Scientist: The binder covers a patch of helices and neighbouring loops on an N-acetyltransferase domain-containing protein.

The target sequence is: MMGVNKRVFHTDRLQFRKYTMDDLPFYASLWGDEKVMRYIGNGTLKTFMQCKKSLEERVLSNYKNGLGLFVMIEKETGIRIGHAGLVKQKVDGKEEIEIGYWLLPKYWGKGYAKEAAAAFRDYGFQALQMNKLISLINPNHPASIFVARKTGLSYEKTTSFHEMDVLVYSIKRVG

The starting design, a 63-residue minibinder, is: MASAEERELREQFRELIRFWERYVRQFEEERRSGDNFDEEEFREFLEFTDRKFEKLARRLRRR

The predicted pose of the binder on its target:
């Protein structure tokens, strides 16, 4: 089996690779985009040190467990278009694993979010043996609901997360 | 005609310029307000961006 561990993930149109600190400007550009951040808070990236610590602590430090965010690259062009992965979250006092995906706005509406979400769902269940995966969705963002449903997630509950109302969609591993 | 690699390098330059502008603005505001400005963090930021600009410039010169 080629590329099983430490591999760059790939799908039909996407390639995923680990972040390094060299990617910090790209990381900042994605989380600094007003359209990307419209429905979430971004107070942790207002300063250079917050941005650097966010990448180090929320992403790079989690790779040892197969978690974290991976740079999403469009295969045909080689362009970095977003990131996706499995992210630890604490929701209503419980540890959860979120399928996270974010794209620069110019790449929205092309099915990339669905493609990335499905890839990391399968990775989480098959490679990491996770029992449950979630998505945290702003109720005012119907495209995210669509992607969750297409990825096999279903509505679980509505709750407060970081002082915002979010929909929790989830999927459990069969068996 | 610009190659795919040349377009990618140009995009990386724009990305780095926006990154630099964003955080220079942050440091300037901290200095102006007299709150939270950390000279060592500013030096680290400048060193990081200088290295990135140099690396991208070297790649462009090879073309």
């Amino acid at each position: 089996m080629m590329g099983v561990n430490k591999r760059v993930f790939h799908t039909d149109r996407l390639q995923f690779r680990k972040y390094t600190m060299d990617d910090l400007p790209f990381y900042a550009s994605l989380w600094g985009d007003e359209k990307v951040m419209r429905y979430i808070g971004n107070g942790t990236l207002k300063t250079f040190m917050q941005c650097k610590k966010s990448l180090e602590e929320r992403v790079l430090s989690n790779y040892k467990n197969g978690l974290g965010l991976f740079v999403m690259i469009e295969k045909e062009t080689g362009i970095r278009i977003g990131h996706a992965g499995l992210v630890k979250q604490k929701v209503d006092g419980k540890e959860e694993i979120e399928i996270g995906y974010w794209l620069l706005p110019k790449y929205w509406g092309k099915g990339y979010a669905k493609e990335a979400a499905a890839a990391f769902r399968d990775y989480g269940f098959q490679a990491l043996q996770m029992n449950k995966l979630i998505s945290l969705i702003n109720p005012n963002h119907p495209a995210s609901i669509f992607v969750a449903r297409k990825t096999g997630l279903s509505y679980e509950k509505t709750t407060s997360f970081h002082e915002m109302d979010v929909l929790v969609y989830s999927i459990k591993r069969v068996g | 005609m610009a190659s795919a690699e040349e377009r990618e390098l140009r995009e990386q330059f724009r990305e780095l310029i926006r990154f630099w502008e964003r955080y220079v603005r942050q440091f300037e505001e901290e200095r102006r307000s007299g709150d939270n400005f950390d000279e060592e963090e500013f030096r680290e930021f400048l060193e990081f961006t200088d290295r990135k600009f140099e690396k991208l410039a070297r790649r462009l010169r090879r073309r």

How do they meet?

Colleague: The binder's first two helices lie across the target's Leu24, Pro25 and Phe48, with charged target residues Asp22, Lys52 and Arg80 nearby. Every structure and outcome here is computed, with no lab measurement behind it.

Scientist: Is predicted binding worse or better with R22K and F45W?

Colleague: Worse. The binder's Arg22, on the first helix, hydrogen-bonds to the backbone of target Leu45, whereas lysine only grazes it. Trp45, on the second helix, rests on target Phe48 as phenylalanine does. The lost bond may matter, but the substitutions aren't separated.

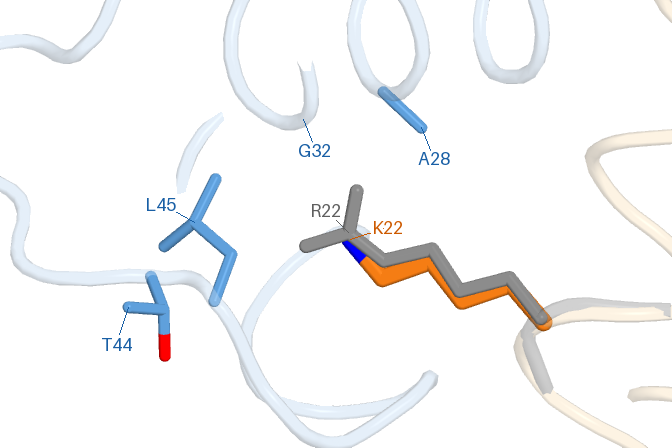
R22K near target Ala28 and Leu45, with the old side chain gray, the new one orange and target residues blue. Throughout, dashed lines are the polar contacts of just the one model drawn; a bond that most other predictions lack is treated as absent in the text.

Scientist: What's the verdict on E44I with F45Y?

Colleague: Neutral, with predicted binding about unchanged. Both second-helix positions still touch target Phe48. Isoleucine gives up Glu44's salt bridge to target Lys52, and the binder's own Lys52 loses its bridge to target Asp22, while binder Arg22 gains a backbone bond to target Ala28. The starting design stays.

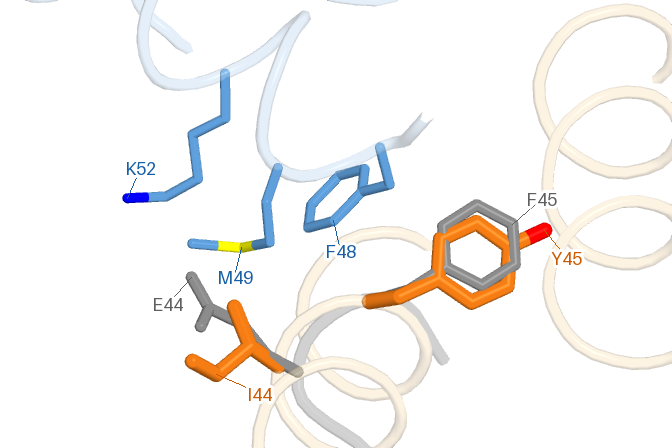
E44I and F45Y beside target Phe48, Met49 and Lys52.

Scientist: Rate E11Q with E15D as positive, negative or null for predicted affinity.

Colleague: Positive, most likely. On the first helix, Glu11 has no steady contact, but Gln11 hydrogen-bonds to the backbone of target Arg80. The shorter Asp15 lets go of target Phe26 while keeping Pro25 and the Arg80 salt bridge. The new bond may help, though neither substitution can take sole credit. Both enter the running best.

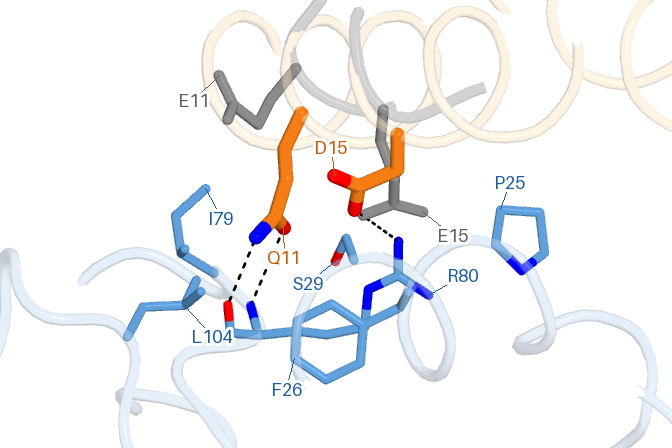
E15D and E11Q with target Pro25, Phe26 and Arg80.

Scientist: Does predicted binding survive A4V and E41L intact?

Colleague: Yes, about intact. Val4, near the binder's N-terminus, settles against target Thr77, which alanine only brushes. Leu41 adds target Phe48 to glutamate's contact with Met49. Meanwhile, binder Asp15 loses its salt bridge and Glu44 leaves target Phe48, so gains and losses may cancel. Neither substitution is kept.

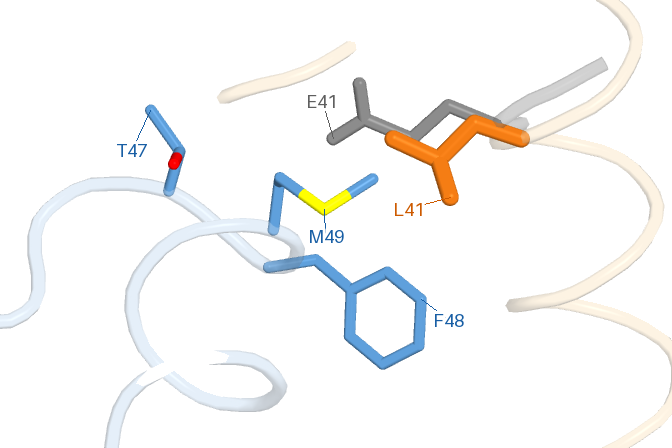
E41L next to target Thr47, Phe48 and Met49.

Scientist: Assume E8Q and Y23W are introduced. Is binding predicted to drop?

Colleague: Yes, sharply. The binder's Tyr23, on the first helix, bonds to the backbone of target Leu45 and lies against Lys46, Thr47, Phe48 and Cys51. Tryptophan loses the bond and Cys51, so its larger ring may fit poorly. Gln8 moves closer to target Gly78 than glutamate sits, and could share responsibility.

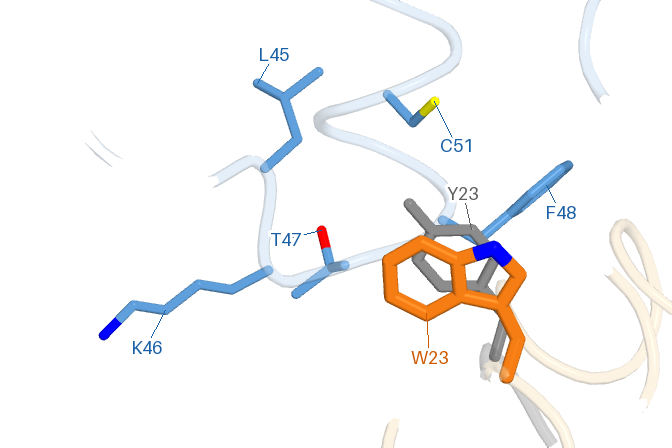
Y23W among target Leu45, Lys46, Thr47, Phe48 and Cys51.

Scientist: With A4P and D15A, is binding expected to be worse or better?

Colleague: Worse. The binder's Ala15 still touches target Pro25 but cannot pair with Arg80 as aspartate does. Pro4, like alanine, hardly reaches target Thr77. Losing the charge is a plausible cause, although that bridge also disappears with A4V and E41L at no net cost, and proline could disturb the helix.

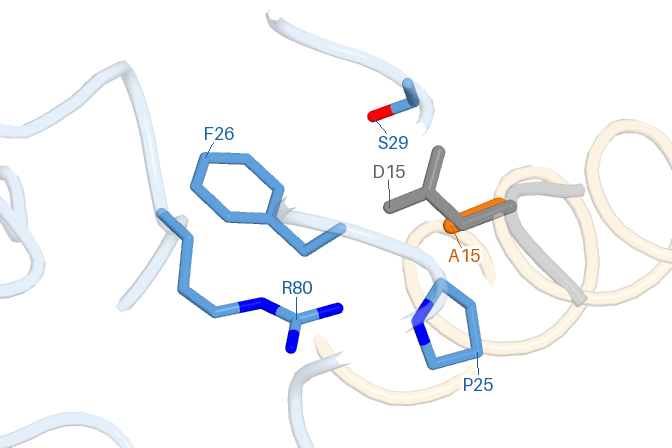
D15A facing target Pro25 and Arg80.

Scientist: What's the verdict on F19M with F48Y?

Colleague: Neutral, so the running best stands, with no clear predicted change. On the first helix, Met19 keeps Phe19's contacts with target Leu24, Pro25 and Ala28 but misses target Phe48. The binder's new Tyr48, on the second helix, reaches that ring and bonds to the backbone of target Met21, perhaps compensating.

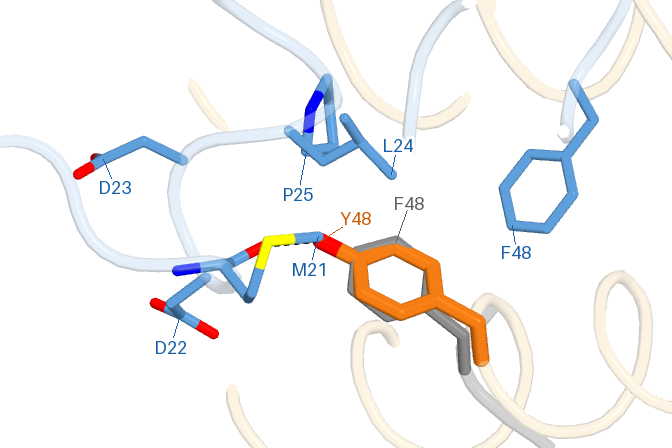
F48Y with target Met21, Leu24, Pro25 and Phe48.

Scientist: How would you rate F19T with F45Y for predicted affinity?

Colleague: Strongly negative, most likely, and no reliable binding arrangement emerges. Since F45Y is tolerated alongside E44I, suspicion falls on Thr19. A small, polar side chain probably cannot replace phenylalanine against the target's nonpolar Leu24, Pro25, Ala28 and Phe48.

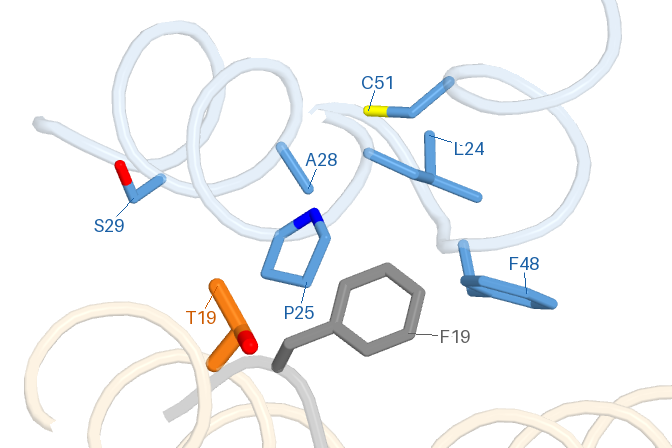
F19T by target Leu24, Pro25, Ala28 and Phe48.

Scientist: Does binding come through R22V and F45W intact?

Colleague: No, it's predicted to weaken greatly. In the running best, Arg22 only skims target Ala28, Gly32, Leu45 and Lys46, and valine makes no lasting contact. Trp45 stays on target Phe48, but binder Gln26 and Phe27 lose their hold there. Arginine may support neighbouring contacts, though tryptophan could also disrupt them.

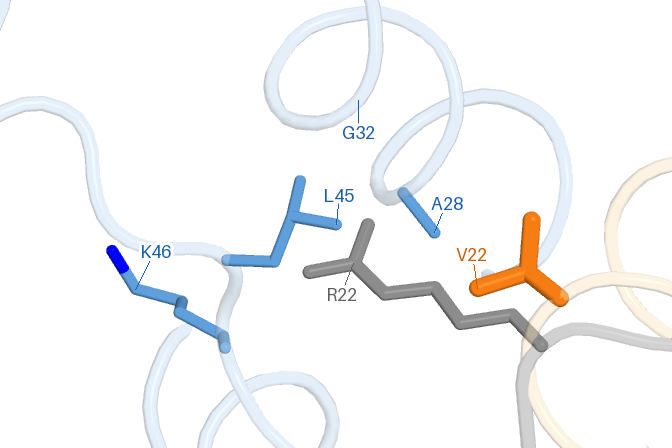
R22V near target Ala28, Gly32, Leu45 and Lys46.

Scientist: Suppose R22A and E41Q go in. Is binding predicted to fall?

Colleague: Yes, by a lot. Gln41 touches target Met49 just as glutamate does, while Ala22 is out of contact. Again, binder Gln26 loses its bond to the backbone of target Phe48, and Tyr23 leaves target Lys46. This recurs without Trp45, suggesting that Arg22 matters more than its light contacts imply.

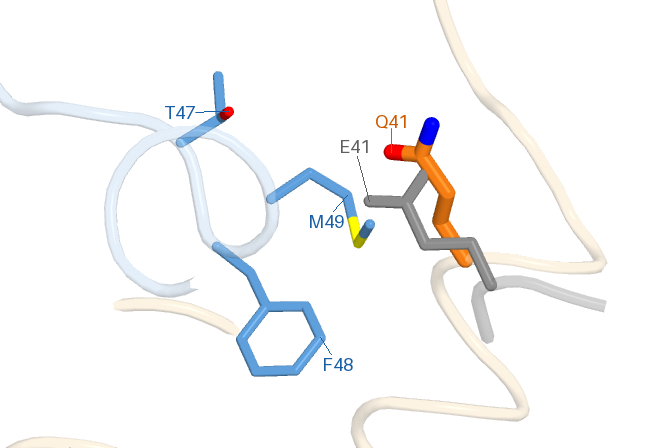
E41Q beside target Thr47, Phe48 and Met49.

Scientist: Is predicted binding worse or better with R7K and K52E?

Colleague: Neither, so they aren't adopted. Lys7, early in the first helix, leans on target Ile79, which arginine scarcely meets. On the second helix, Glu52 replaces lysine's salt bridge and backbone bond to target Asp22 with a close approach of like charges. That costs surprisingly little overall, so the bridge may be dispensable.

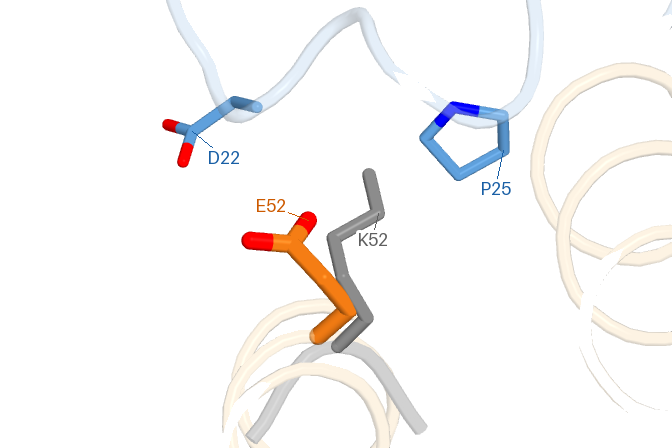
K52E opposite target Asp22 and Pro25.

Scientist: And the verdict on Q12M with Y23R?

Colleague: Very unfavourable, with much weaker predicted binding and no dependable placement of the binder. Its Gln12 has only a glancing contact with target Arg80, whereas Tyr23 is well embedded around target Phe48 and Cys51. Replacing that ring with a flexible, charged chain seems the likelier cause.

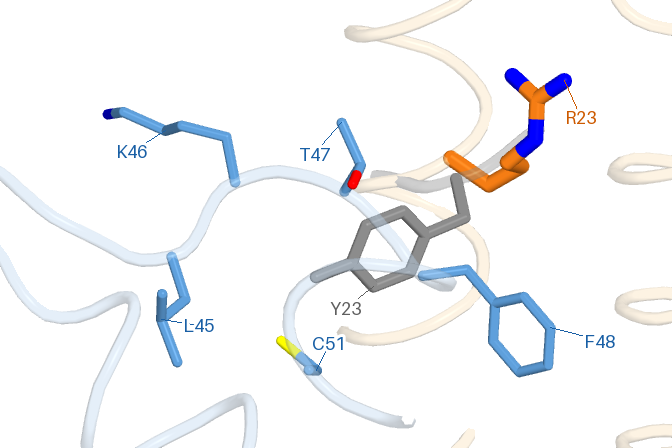
Y23R with target Leu45, Thr47, Phe48 and Cys51.

Scientist: Rate E8Y with F19A for predicted affinity: positive, negative or null?

Colleague: Very negative, most likely. The complex can't be modelled with confidence, so there are no new contacts to read. The binder's Glu8 is peripheral, near target Gly78 and Ile79, while alanine at 19 would leave a gap over target Leu24 and Pro25. That fits the threonine result, without clearing Tyr8.

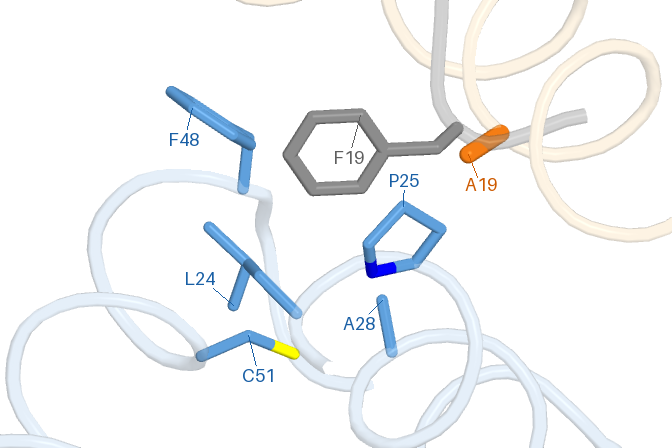
F19A by target Leu24, Pro25, Ala28 and Phe48.

Scientist: Does binding hold up with F19R and K55V?

Colleague: No, it's predicted to weaken severely, again without a trustworthy arrangement. Arginine would put a charge into the nonpolar patch that binder Phe19 covers, and Val55, on the second helix, cannot keep lysine's salt bridge to target Asp22. Either could hurt.

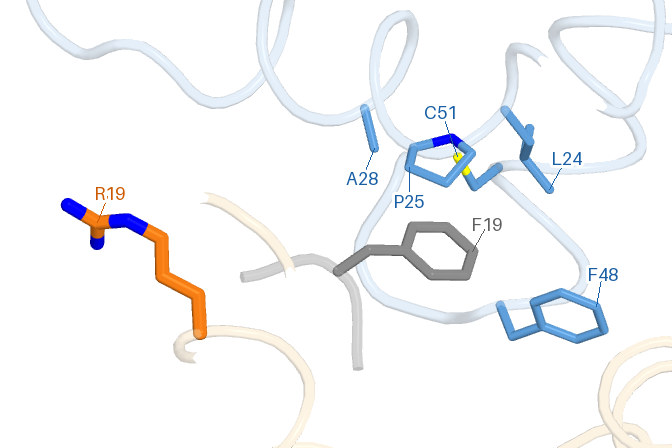
F19R, laid onto the earlier design's pose, with target Leu24, Pro25, Ala28 and Phe48.

Scientist: Assume R7K and K52L are introduced. Is binding predicted to drop?

Colleague: No, it's predicted to rise. Leu52 trades lysine's polar bonds with target Asp22 for packing against Asp22 and Pro25, and binder Phe48 gains target Met21 and Phe48. Lys7, like arginine, just brushes target Ile79. The K52E trial also includes R7K, so leucine accounts for the advantage over that design, presumably by extending the nonpolar contact. Both substitutions join the running best.

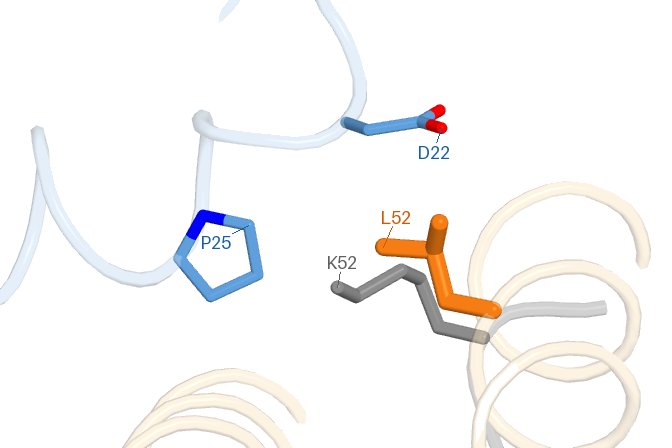
K52L opposite target Asp22 and Pro25.

Scientist: Is binding expected to be worse or better with Y23F and F48Y?

Colleague: Neither, and the running best stays. The binder's Phe23 loses tyrosine's bond to target Leu45 but keeps Thr47, Phe48 and Cys51. Binder Tyr48 bonds to target Met21's backbone, and binder Arg22 to Leu45's. The ring at 23 may matter more than its hydroxyl, or these new bonds may compensate.

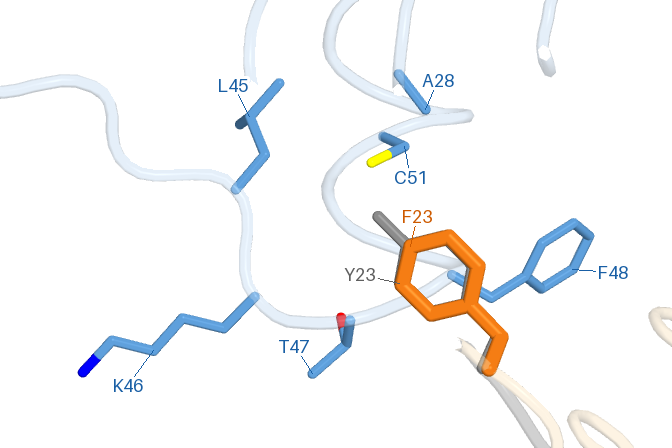
Y23F among target Leu45, Thr47, Phe48 and Cys51.

Scientist: What's the verdict on E8S with F19Y?

Colleague: Unfavourable, with far weaker predicted binding. Ser8 loosens glutamate's contact with target Gly78. Tyr19 touches the same residues as phenylalanine, yet binder Arg22 and Tyr23 lose their bonds to the target backbone. A hydroxyl in a nonpolar site may unsettle the helix, but the contacts don't establish which substitution is responsible.

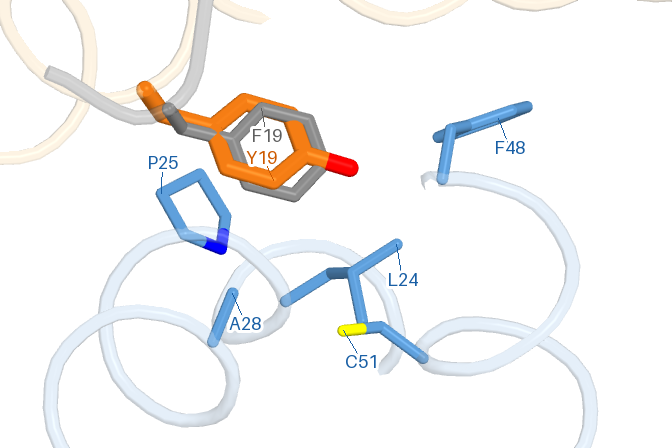
F19Y against target Leu24, Pro25, Ala28 and Phe48.

Scientist: Which design comes out best overall?

Colleague: The one carrying R7K, E11Q, E15D and K52L. Its modelled interface is confident, and it's predicted to bind far better than the start.

Its sequence is: MASAEEKELRQQFRDLIRFWERYVRQFEEERRSGDNFDEEEFREFLEFTDRLFEKLARRLRRR

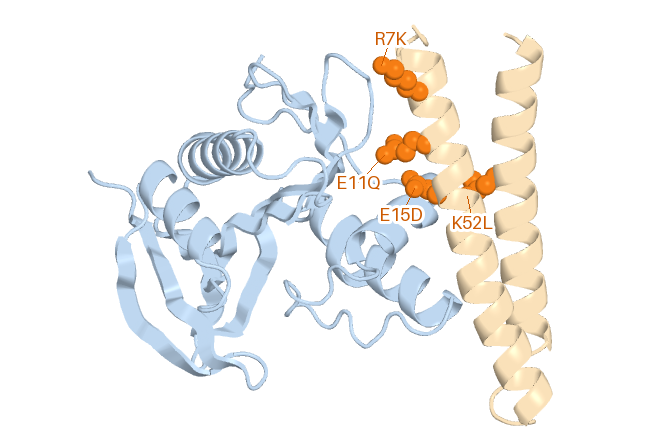
The whole final complex, with the target pale blue, the binder pale orange and side chains that differ from the start as orange spheres.

Scientist: So what does this target want from a binder?

Colleague: The predictions favour a nonpolar centre over target Leu24, Pro25 and Phe48. On the binder, that means phenylalanine at 19, with methionine tolerated alongside Tyr48; tyrosine or phenylalanine at 23, 45 and 48; and leucine at 52. Around it, they favour Arg22 and Gln26 bonding to the target backbone, and Gln11 with Asp15 facing target Arg80. Binder Arg51 and Lys55 supply salt bridges to target Asp22, while positions 41 and 44 appear more forgiving.

They argue against small, polar or charged residues at 19, tryptophan or arginine at 23, replacing Arg22, and alanine at 15. Changes at Glu8 and tryptophan at 45 also occur only in designs predicted to be weaker. Since all substitutions come in pairs, each of these preferences remains an inference.